# Mutating an antibody Fv against a bacterial carrier domain

The target, from a bacterial carrier domain-containing protein: MTQEEINQRLSQLFKTVFKQPDLEIAPEMTASDVEGWDSITHLDLITAVEGEFNIEINGFDVMGLQNVGDLEKLVARKLEE

The starting Fv: VH: QVQLVQSGAEVKKPGSSVKVSCKASGGISRMYTISWVRQAPGQGLEWMGWIDEFNRETNYAQKFQGRVIITADESSNTAYMELNSLKSEDTAVYYCAKSTLEFYRETLTLDPTGFDIWGQGTMVTVSS VL: DIVLTQTPLSLPVSLGDQASISCRSSQSVLSINGNNYLHWYLQKPGQSPKLLIYKASNRASGVPDRFSGSGSGTDFTLKISRVEAEDLGVYFCSQDLQNSPITFGAGTKLELK

Computed backbone of the complex, before any changes:
Amino acid sequence: MTQEEINQRLSQLFKTVFKQPDLEIAPEMTASDVEGWDSITHLDLITAVEGEFNIEINGFDVMGLQNVGDLEKLVARKLEE
Amino acid sequence: QVQLVQSGAEVKKPGSSVKVSCKASGGISRMYTISWVRQAPGQGLEWMGWIDEFNRETNYAQKFQGRVIITADESSNTAYMELNSLKSEDTAVYYCAKSTLEFYRETLTLDPTGFDIWGQGTMVTVSS
Amino acid sequence: DIVLTQTPLSLPVSLGDQASISCRSSQSVLSINGNNYLHWYLQKPGQSPKLLIYKASNRASGVPDRFSGSGSGTDFTLKISRVEAEDLGVYFCSQDLQNSPITFGAGTKLELK
Repeated sequence: MTQEEINQRLSQLFKTVFKQPDLEIAPEMTASDVEGWDSITHLDLITAVEGEFNIEINGFDVMGLQNVGDLEKLVARKLEE
Repeated sequence: QVQLVQSGAEVKKPGSSVKVSCKASGGISRMYTISWVRQAPGQGLEWMGWIDEFNRETNYAQKFQGRVIITADESSNTAYMELNSLKSEDTAVYYCAKSTLEFYRETLTLDPTGFDIWGQGTMVTVSS
Repeated sequence: DIVLTQTPLSLPVSLGDQASISCRSSQSVLSINGNNYLHWYLQKPGQSPKLLIYKASNRASGVPDRFSGSGSGTDFTLKISRVEAEDLGVYFCSQDLQNSPITFGAGTKLELK
């Protein structure tokens, strides 16, 4: 799966989870850039990512995320495993 | 208030296994991890591994990889640590300990807060 | 693994003394978000460890203000401004920097002279 495919599918998940159909994601984005992104919805997002890409994301993986770009890299890494 | 209550002391023979339970009570509703930490008599603290209660993923210290199994039963809010192929140097008090994860919106970071709650400890004695 | 070196290993005091305990890390525990993943615990005789200070300088709930933590990166200090009898025991530093195994210092025994 290409980086562009990961980005497109991730972008759609963000729109769905945060109920913002006009939301655009960028690698440097954090929760402060997205209305309604808190600890609860962060877990909802991670769960949605696991389902979308059929991958498993553990607590170590989640604690290592700094921004959306890191989440994209995590997805790419998990798909290669 | 949140409490971690562990199963009772055990006396085991070399080569056997032990399984220690750690029940969380008091209405845990936040994201957290459960770690297992042991302390041999008169010695310091040694981290064995953890389970992520939100994904139920495990991570083990290299020293214990292949001998330790950490699991959880979410229906009972209980974590378990099983240590196999016991040796006399495994004689220790085994603690479960909880770390609460704090979410930082500015960086997506889920930061551990150290071990804010500890179980009472379970003495495991391995002797012939 | 990140090695934490505590000094001193034994600290004899009189009640009312100031006490200072050092923890030095083999690599920085400062994250890119500005947090130091270094924590302090007290283990009283016959008890489980109890969290005193998290992220280098934050007192845990119920911890008296005579306890303070300081430092960043690799050098950390726990100070007790006036030692009381309930402060006696073994003090451990610990790190939980992400993507590393959790480790502890060897401990510092705070005991009466």

Binder residues carry H: or L: for the heavy or light chain and are numbered sequentially along each chain. Target residues have no prefix.

At the start, CDR-H3 covers Thr30 to Ser32, Trp37 to His42, and Val62 to Asn67. CDR-H2 lies against Ile57 to Phe60, CDR-H1 reaches Leu43, and the light chain meets Met63 and Gln66. All structures and binding outcomes here are computed predictions, not measurements.

## H:T107V/H:L110F

H:Thr107 grazes the target, while H:Leu110 rests on His42, Val62 and Met63. What do valine and phenylalanine do here?

Predicted binding is essentially unchanged, so the starting design remains the incumbent, or best so far. H:Val107 gains a backbone hydrogen bond with Gln66, and H:Phe110 trades Met63 for Ser39 and Leu43. Gains and losses may cancel.

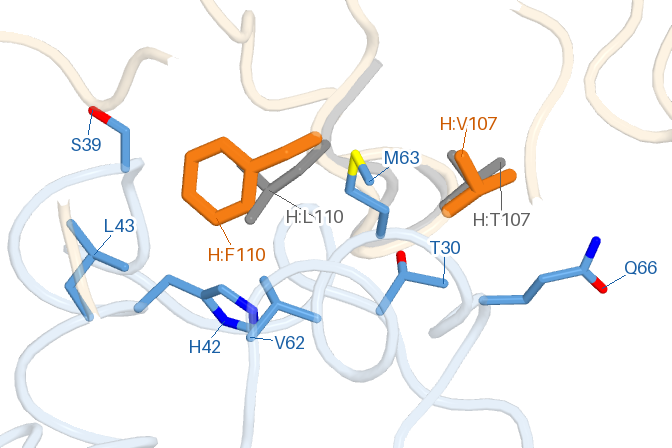
H:T107V/H:L110F near His42, Val62 and Gln66, with old side chains gray, new ones orange and target residues blue. In every panel, a dashed line is a polar contact in that particular model; the text counts only contacts that most of the models share.

## H:N55F

H:Asn55 touches Asn58 and hydrogen-bonds to the Ile57 backbone. How does an aromatic ring compare?

Predicted binding is improved, and this variant becomes the incumbent. H:Phe55 lies across Asn58, Gly59 and Val62. Glycine leaves room for a flat ring, and covering this surface probably outweighs the lost bond.

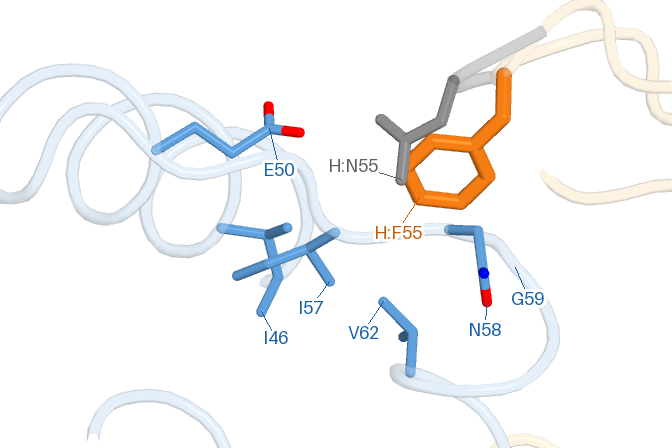
H:N55F beside Asn58, Gly59 and Val62.

## H:R105L/H:L108Y

H:Arg105 hydrogen-bonds to the backbone of Ala31, Val34 and Trp37, and H:Leu108 nestles among Thr30, Ala31, Trp37, Gln66 and Asn67. What follows from leucine and tyrosine?

The pair is strongly disfavored by the calculation and is dropped. No reliable pose emerges, so contacts cannot explain the result, though tyrosine may be too bulky beside Trp37.

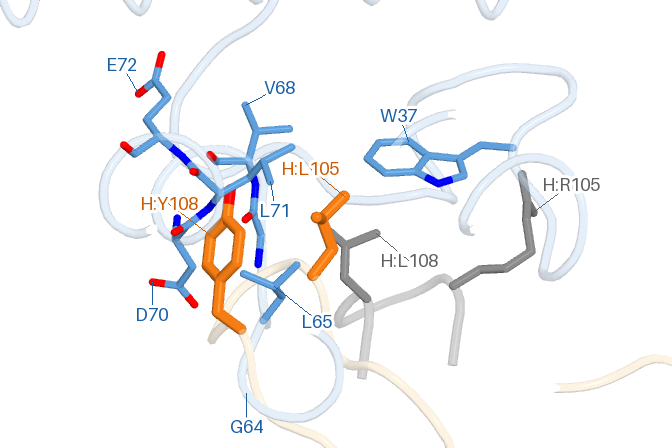
H:R105L/H:L108Y overlaid on the incumbent's pose, near Trp37, Leu65 and Asn67.

## H:F55L/H:F103Y/L:N99L

H:Phe55 covers the Gly59 patch, H:Phe103 contacts Ala31, Trp37 to Ser39 and His42, and L:Asn99 brushes Phe60. What if the middle one gains a hydroxyl and the others become leucine?

The variant is far less likely to bind, by the model, and the incumbent stays. Its placement is too uncertain to read contacts, and no single mutation can be blamed.

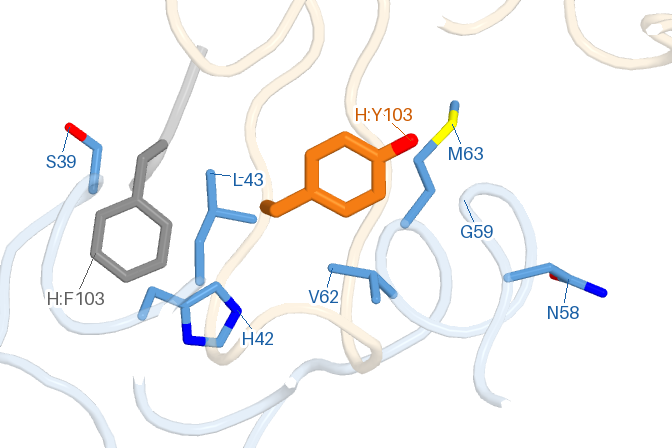
H:F103Y overlaid on the incumbent's pose, with Ser39, His42 and Leu43.

## H:F54L

H:Phe54 leans on Leu43. Does changing it to leucine matter?

The mutation is predicted to be tolerated, without gain, and is not kept. H:Leu54 still meets Leu43, suggesting that this hydrophobic contact needs no ring.

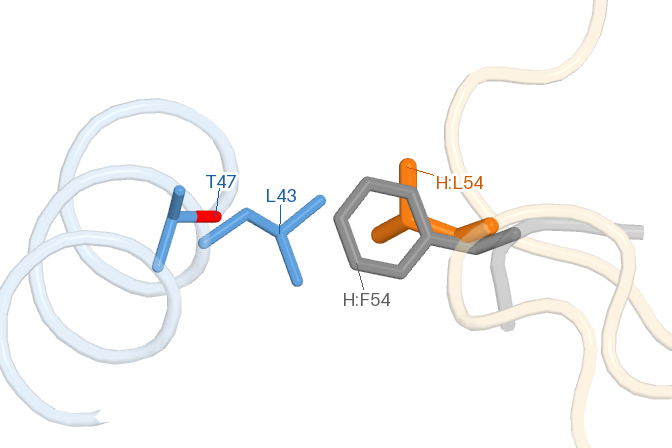
H:F54L beside Leu43 and Thr47.

## H:M31T/H:L108I

H:Met31 touches Leu43, and H:Leu108 sits against Trp37 and its neighbors. How do threonine and isoleucine fare?

This variant is predicted to bind more tightly and takes over. H:Thr31 makes little contact, but H:Ile108 adds His42 and Leu65, and its backbone hydrogen-bonds to His42 and Gln66. The flanking residues gain bonds to Ala31 and Leu65. Isoleucine's branch near the backbone may settle the loop, although neither mutation is tested alone.

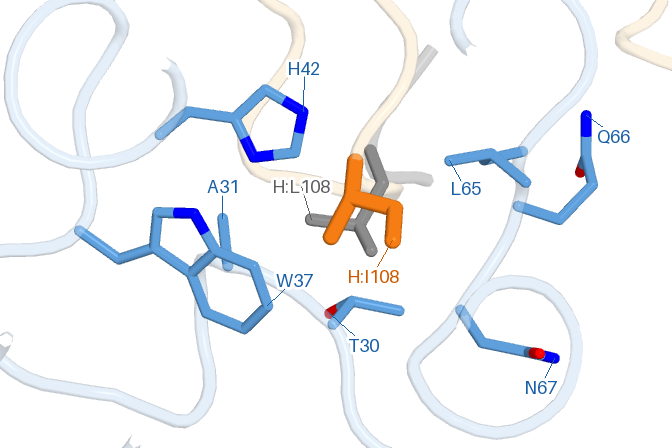
H:L108I among Trp37, His42, Leu65 and Gln66.

## H:E57Q/H:E106H

H:Glu57 contacts Asn58 and bonds to the Gly59 backbone, while H:Glu106 skims Thr30 and Ser32. What happens when glutamine and histidine replace these acids?

Predicted binding is about the same, and the incumbent stands. H:Gln57 keeps the bond and adds Phe60, while H:His106 stays peripheral. Neither charge seems essential.

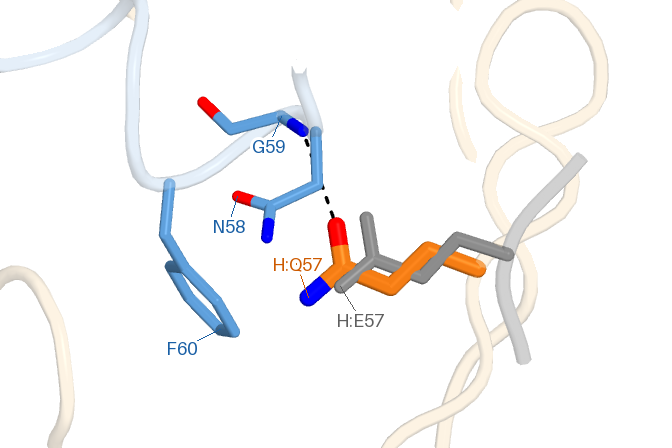
H:E57Q beside Asn58, Gly59 and Phe60.

## H:F55L/H:E106L

H:Phe55 spans Asn58, Gly59 and Val62, whereas H:Glu106 hardly reaches the target. What does leucine do at both?

Predicted binding is reduced, so neither is kept. H:Leu55 retains only Asn58, and H:Glu57 loses its bond to Gly59. With H:Leu106 still marginal, the missing ring is the likelier cause.

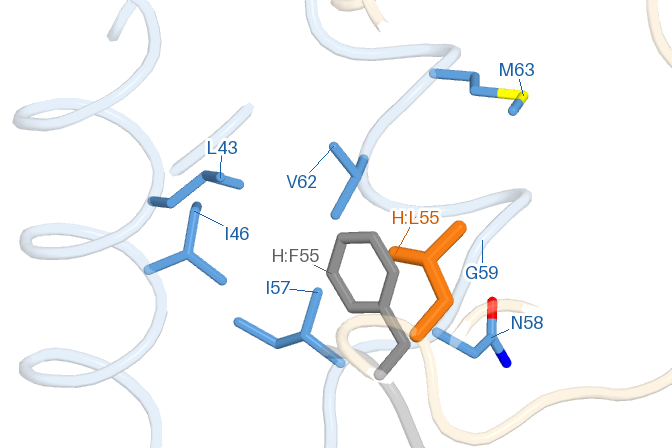
H:F55L near Asn58, Gly59 and Val62.

## H:I34F/H:F103L/H:E106D/H:T109R

H:Ile34 has no lasting target contact, H:Glu106 is peripheral, H:Phe103 lies along Trp37 to Ser39, and H:Thr109 bonds to the Leu65 backbone. How does this combination behave?

It is favored by the calculation and becomes the incumbent. H:Leu103 keeps the ring's partners, and both its backbone and that of H:Leu101 now bond to Ser39, perhaps because the smaller side chain allows a closer approach. H:Arg109 reaches Met63 and bonds to Gln66. H:Phe34 and H:Asp106 add no contacts, but individual contributions remain unresolved.

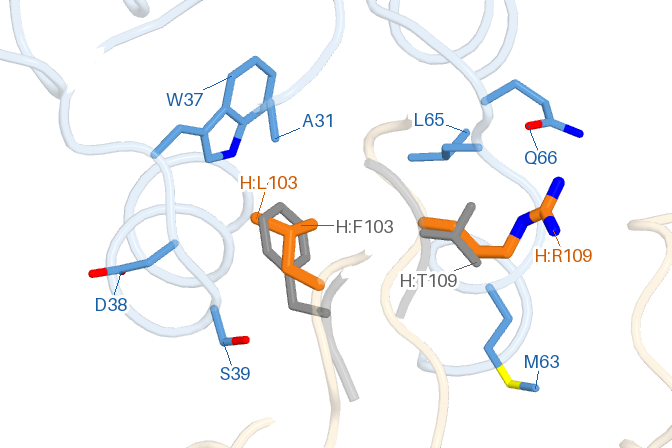
H:F103L/H:T109R with Trp37, Ser39, Met63 and Gln66.

## H:S29F/H:E102I/H:R105P

H:Ser29 makes no stable contact, H:Glu102 grazes Ser39, and H:Arg105 bonds to the stretch from Thr30 to Trp37 through both side chain and backbone. What do phenylalanine, isoleucine and proline bring?

Together they are predicted to be advantageous and are carried forward. H:Pro105 gives up arginine's side-chain bonds but preserves the backbone bonds to Thr30, Ala31 and Ser32, possibly stiffening a suitable turn. H:Phe29 and H:Ile102 gain no direct contacts, though H:Ile28 now meets Ile40.

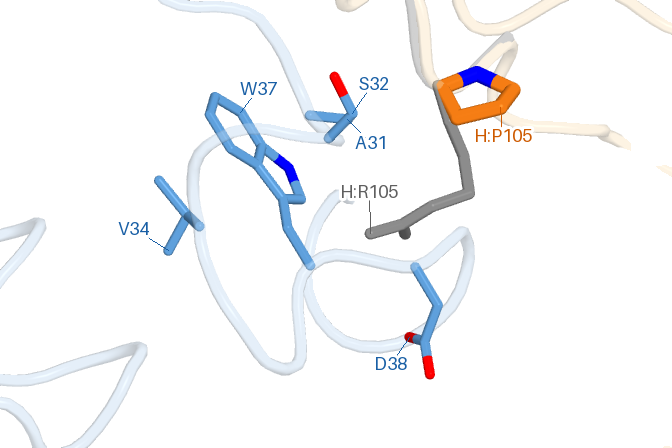
H:R105P near Ala31, Ser32 and Trp37.

## H:D106E/H:R109T

H:Asp106 skims Thr30 and Ser32, while H:Arg109 touches Met63 and pairs with the Leu65 backbone. What if both revert?

Predicted binding is effectively unchanged, leaving the incumbent in place. H:Thr109 maintains the Met63 contact and backbone pairing, so the positive charge appears dispensable.

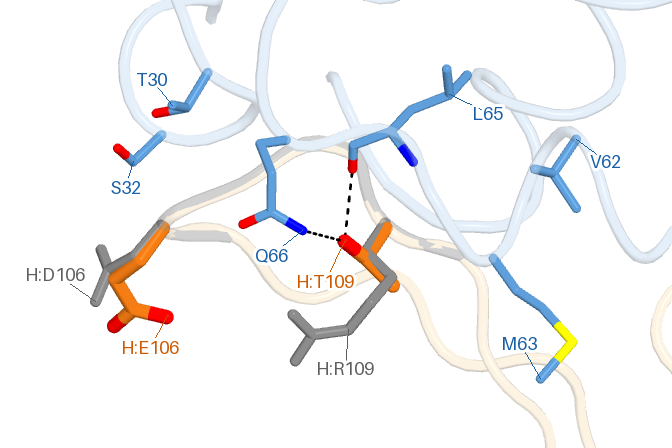
H:D106E/H:R109T with Thr30, Met63, Leu65 and Gln66.

## H:F29L/H:T31R/H:I108L

H:Phe29 lacks a steady partner, H:Thr31 brushes Ile40 and Leu43, and H:Ile108 fits against Thr30, Trp37, Leu65 and Asn67. How do leucine, arginine and leucine compare?

The variant is predicted to bind much more weakly and is discarded. H:Arg31 forms a salt bridge with Asp44, but H:Arg30 loses its own. H:Leu108 touches more of the target, yet H:Leu110 loses its backbone bond with Val62, and H:Ile28 leaves Ile40. The new contacts may come at the expense of loop geometry.

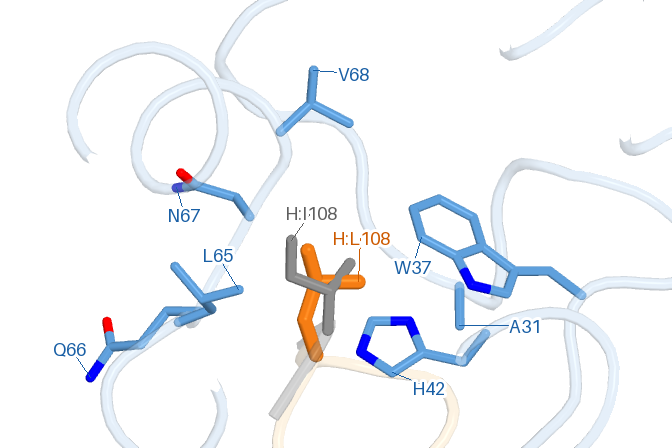
H:I108L among Trp37, His42 and Leu65.

## H:I28V/H:F54K/H:L103V/H:I108V

H:Ile28 touches Ile40, H:Phe54 covers Leu43 and Ile46, and H:Leu103 and H:Ile108 both meet Trp37. What results from lysine at H:54 and valine at the rest?

The set is predicted to be severely damaging and is not adopted. H:Val103 loses Ala31, Ser39 and His42, while H:Lys54 loses Ile46 and brings charge to a hydrophobic patch. These are plausible causes, since the other valines keep their partners.

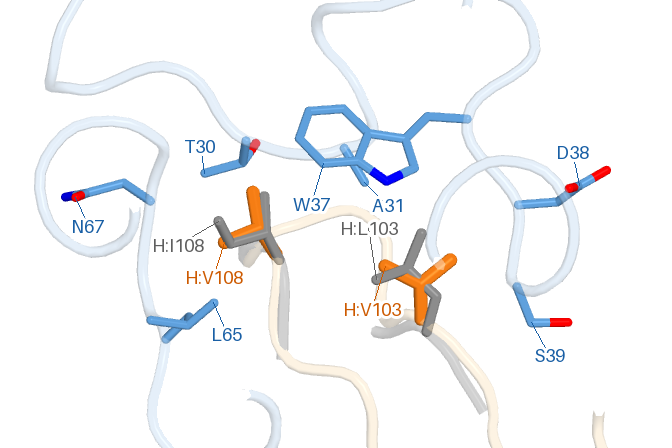
H:L103V/H:I108V around Trp37, Ser39 and Leu65.

## H:I102E/H:I108L/H:D111R

H:Ile102 and H:Asp111 lightly touch Ser39 and Met63, respectively, while H:Ile108 sits against Trp37 and Leu65. What do the charge changes and leucine do?

Predicted binding is sharply reduced, and the incumbent holds. H:Leu108 keeps its partners, but backbone pairing of H:Arg109 with Leu65 and H:Leu110 with Val62 disappears. Neither new charge engages the target, so an altered loop shape may be responsible.

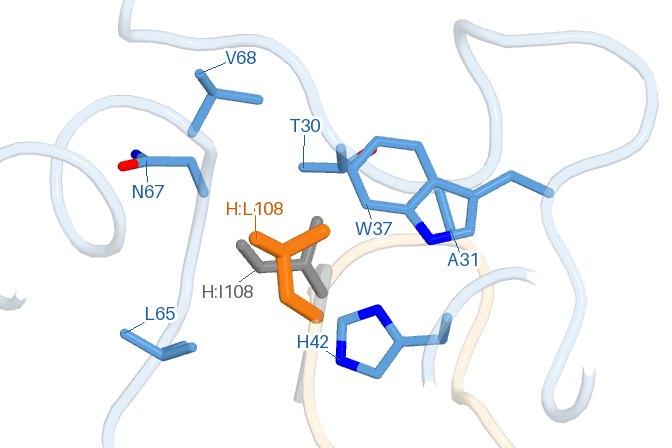
H:I108L with Thr30, Trp37, His42 and Asn67.

## H:F55S/H:T107H/L:Y37F

H:Phe55 covers Ile57 to Gly59 and Val62, H:Thr107 pairs with the Ala31 backbone and touches Gln66, and L:Tyr37 meets Met63. How do serine, histidine and phenylalanine perform?

The calculation strongly disfavors them, and none is retained. H:Ser55 reaches only Asn58, H:His107 loses the Ala31 bond, and L:Phe37 leaves Met63. Losses in separate loops probably add up.

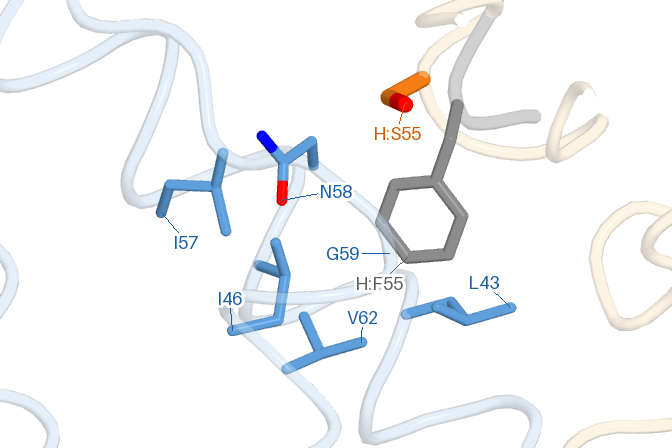
H:F55S beside Ile57, Asn58, Gly59 and Val62.

## H:E57D/H:L103F/H:P105R

H:Glu57 bonds to Gly59, the H:Leu103 backbone to Ser39, and the H:Pro105 backbone to Thr30 through Ser32. What if the acid shortens and the others revert?

The variant is less likely to bind, by the model, and is set aside. H:Arg105 recovers its side-chain bonds, but H:Asp57 appears too short to reach Gly59. The Ser39 bonds from H:101 and H:103 also vanish, consistent with phenylalanine holding the loop away.

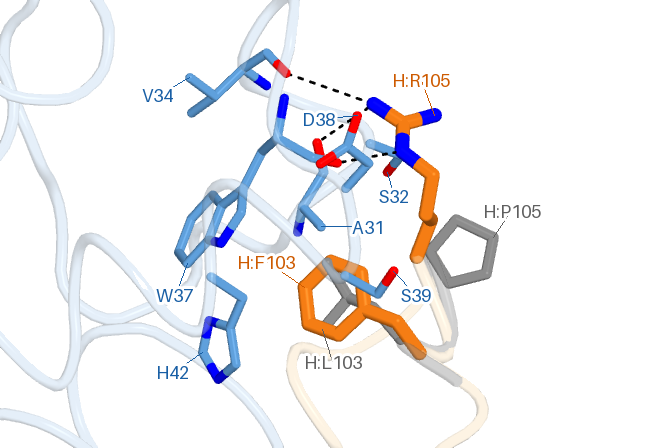
H:L103F/H:P105R near Ala31, Trp37 and Ser39.

## H:T31L/H:Y104D

H:Thr31 only brushes Ile40 and Leu43, and H:Tyr104 scarcely meets Ala31. What do leucine and aspartate change?

Predicted binding is improved, making this the incumbent. H:Leu31 settles on Ser39 and Leu43, and H:Arg30 also reaches Leu43, while H:Asp104 remains marginal. Better coverage of Leu43 is a likely reason, though the mutations are not separated.

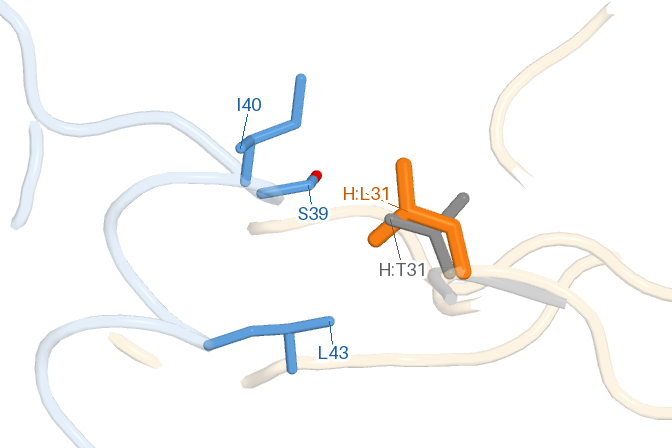
H:T31L beside Ser39, Ile40 and Leu43.

## The resulting design

This last incumbent is the best overall and is predicted to bind far more tightly than the start. Its mutations, all in the heavy chain, are S29F/M31L/I34F/N55F/E102I/F103L/Y104D/R105P/E106D/L108I/T109R.

Its sequence: VH: QVQLVQSGAEVKKPGSSVKVSCKASGGIFRLYTFSWVRQAPGQGLEWMGWIDEFFRETNYAQKFQGRVIITADESSNTAYMELNSLKSEDTAVYYCAKSTLILDPDTIRLDPTGFDIWGQGTMVTVSS VL: DIVLTQTPLSLPVSLGDQASISCRSSQSVLSINGNNYLHWYLQKPGQSPKLLIYKASNRASGVPDRFSGSGSGTDFTLKISRVEAEDLGVYFCSQDLQNSPITFGAGTKLELK

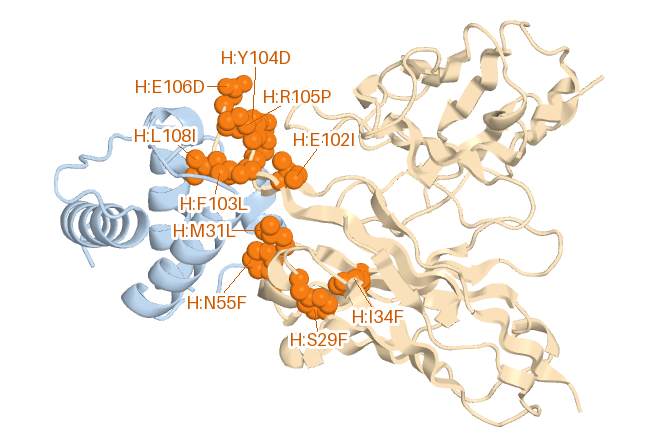
The final complex, with the target pale blue, the binder pale orange and side chains that differ from the start as orange spheres.

## What this target wants

The predictions favor a CDR-H3 whose backbone hydrogen-bonds to Thr30 through Ser32, Ser39, Val62, Leu65 and Gln66. Medium aliphatic side chains accompany it: H:Leu103 and H:Ile108 against Trp37, and H:Leu110 against His42, Leu43 and Val62. Proline suits H:105. Most of these preferences are inferred from combined mutations.

The clearest single preference is phenylalanine at H:55, over Gly59 and Val62. The model also favors hydrophobic cover for Leu43 from H:31 and H:54, and a polar side chain at H:57 long enough to reach Gly59. H:Arg30 pairs with Asp44 and L:Tyr37 rests on Met63, while H:106 and H:109 accept varied chemistry.

The predictions argue against shrinking H:55 and against combinations that disturb the backbone bonds of CDR-H3. Variants carrying tyrosine or valine at H:103, lysine at H:54, or a replacement for H:Ile108 are all strongly disfavored, even when they gain contacts.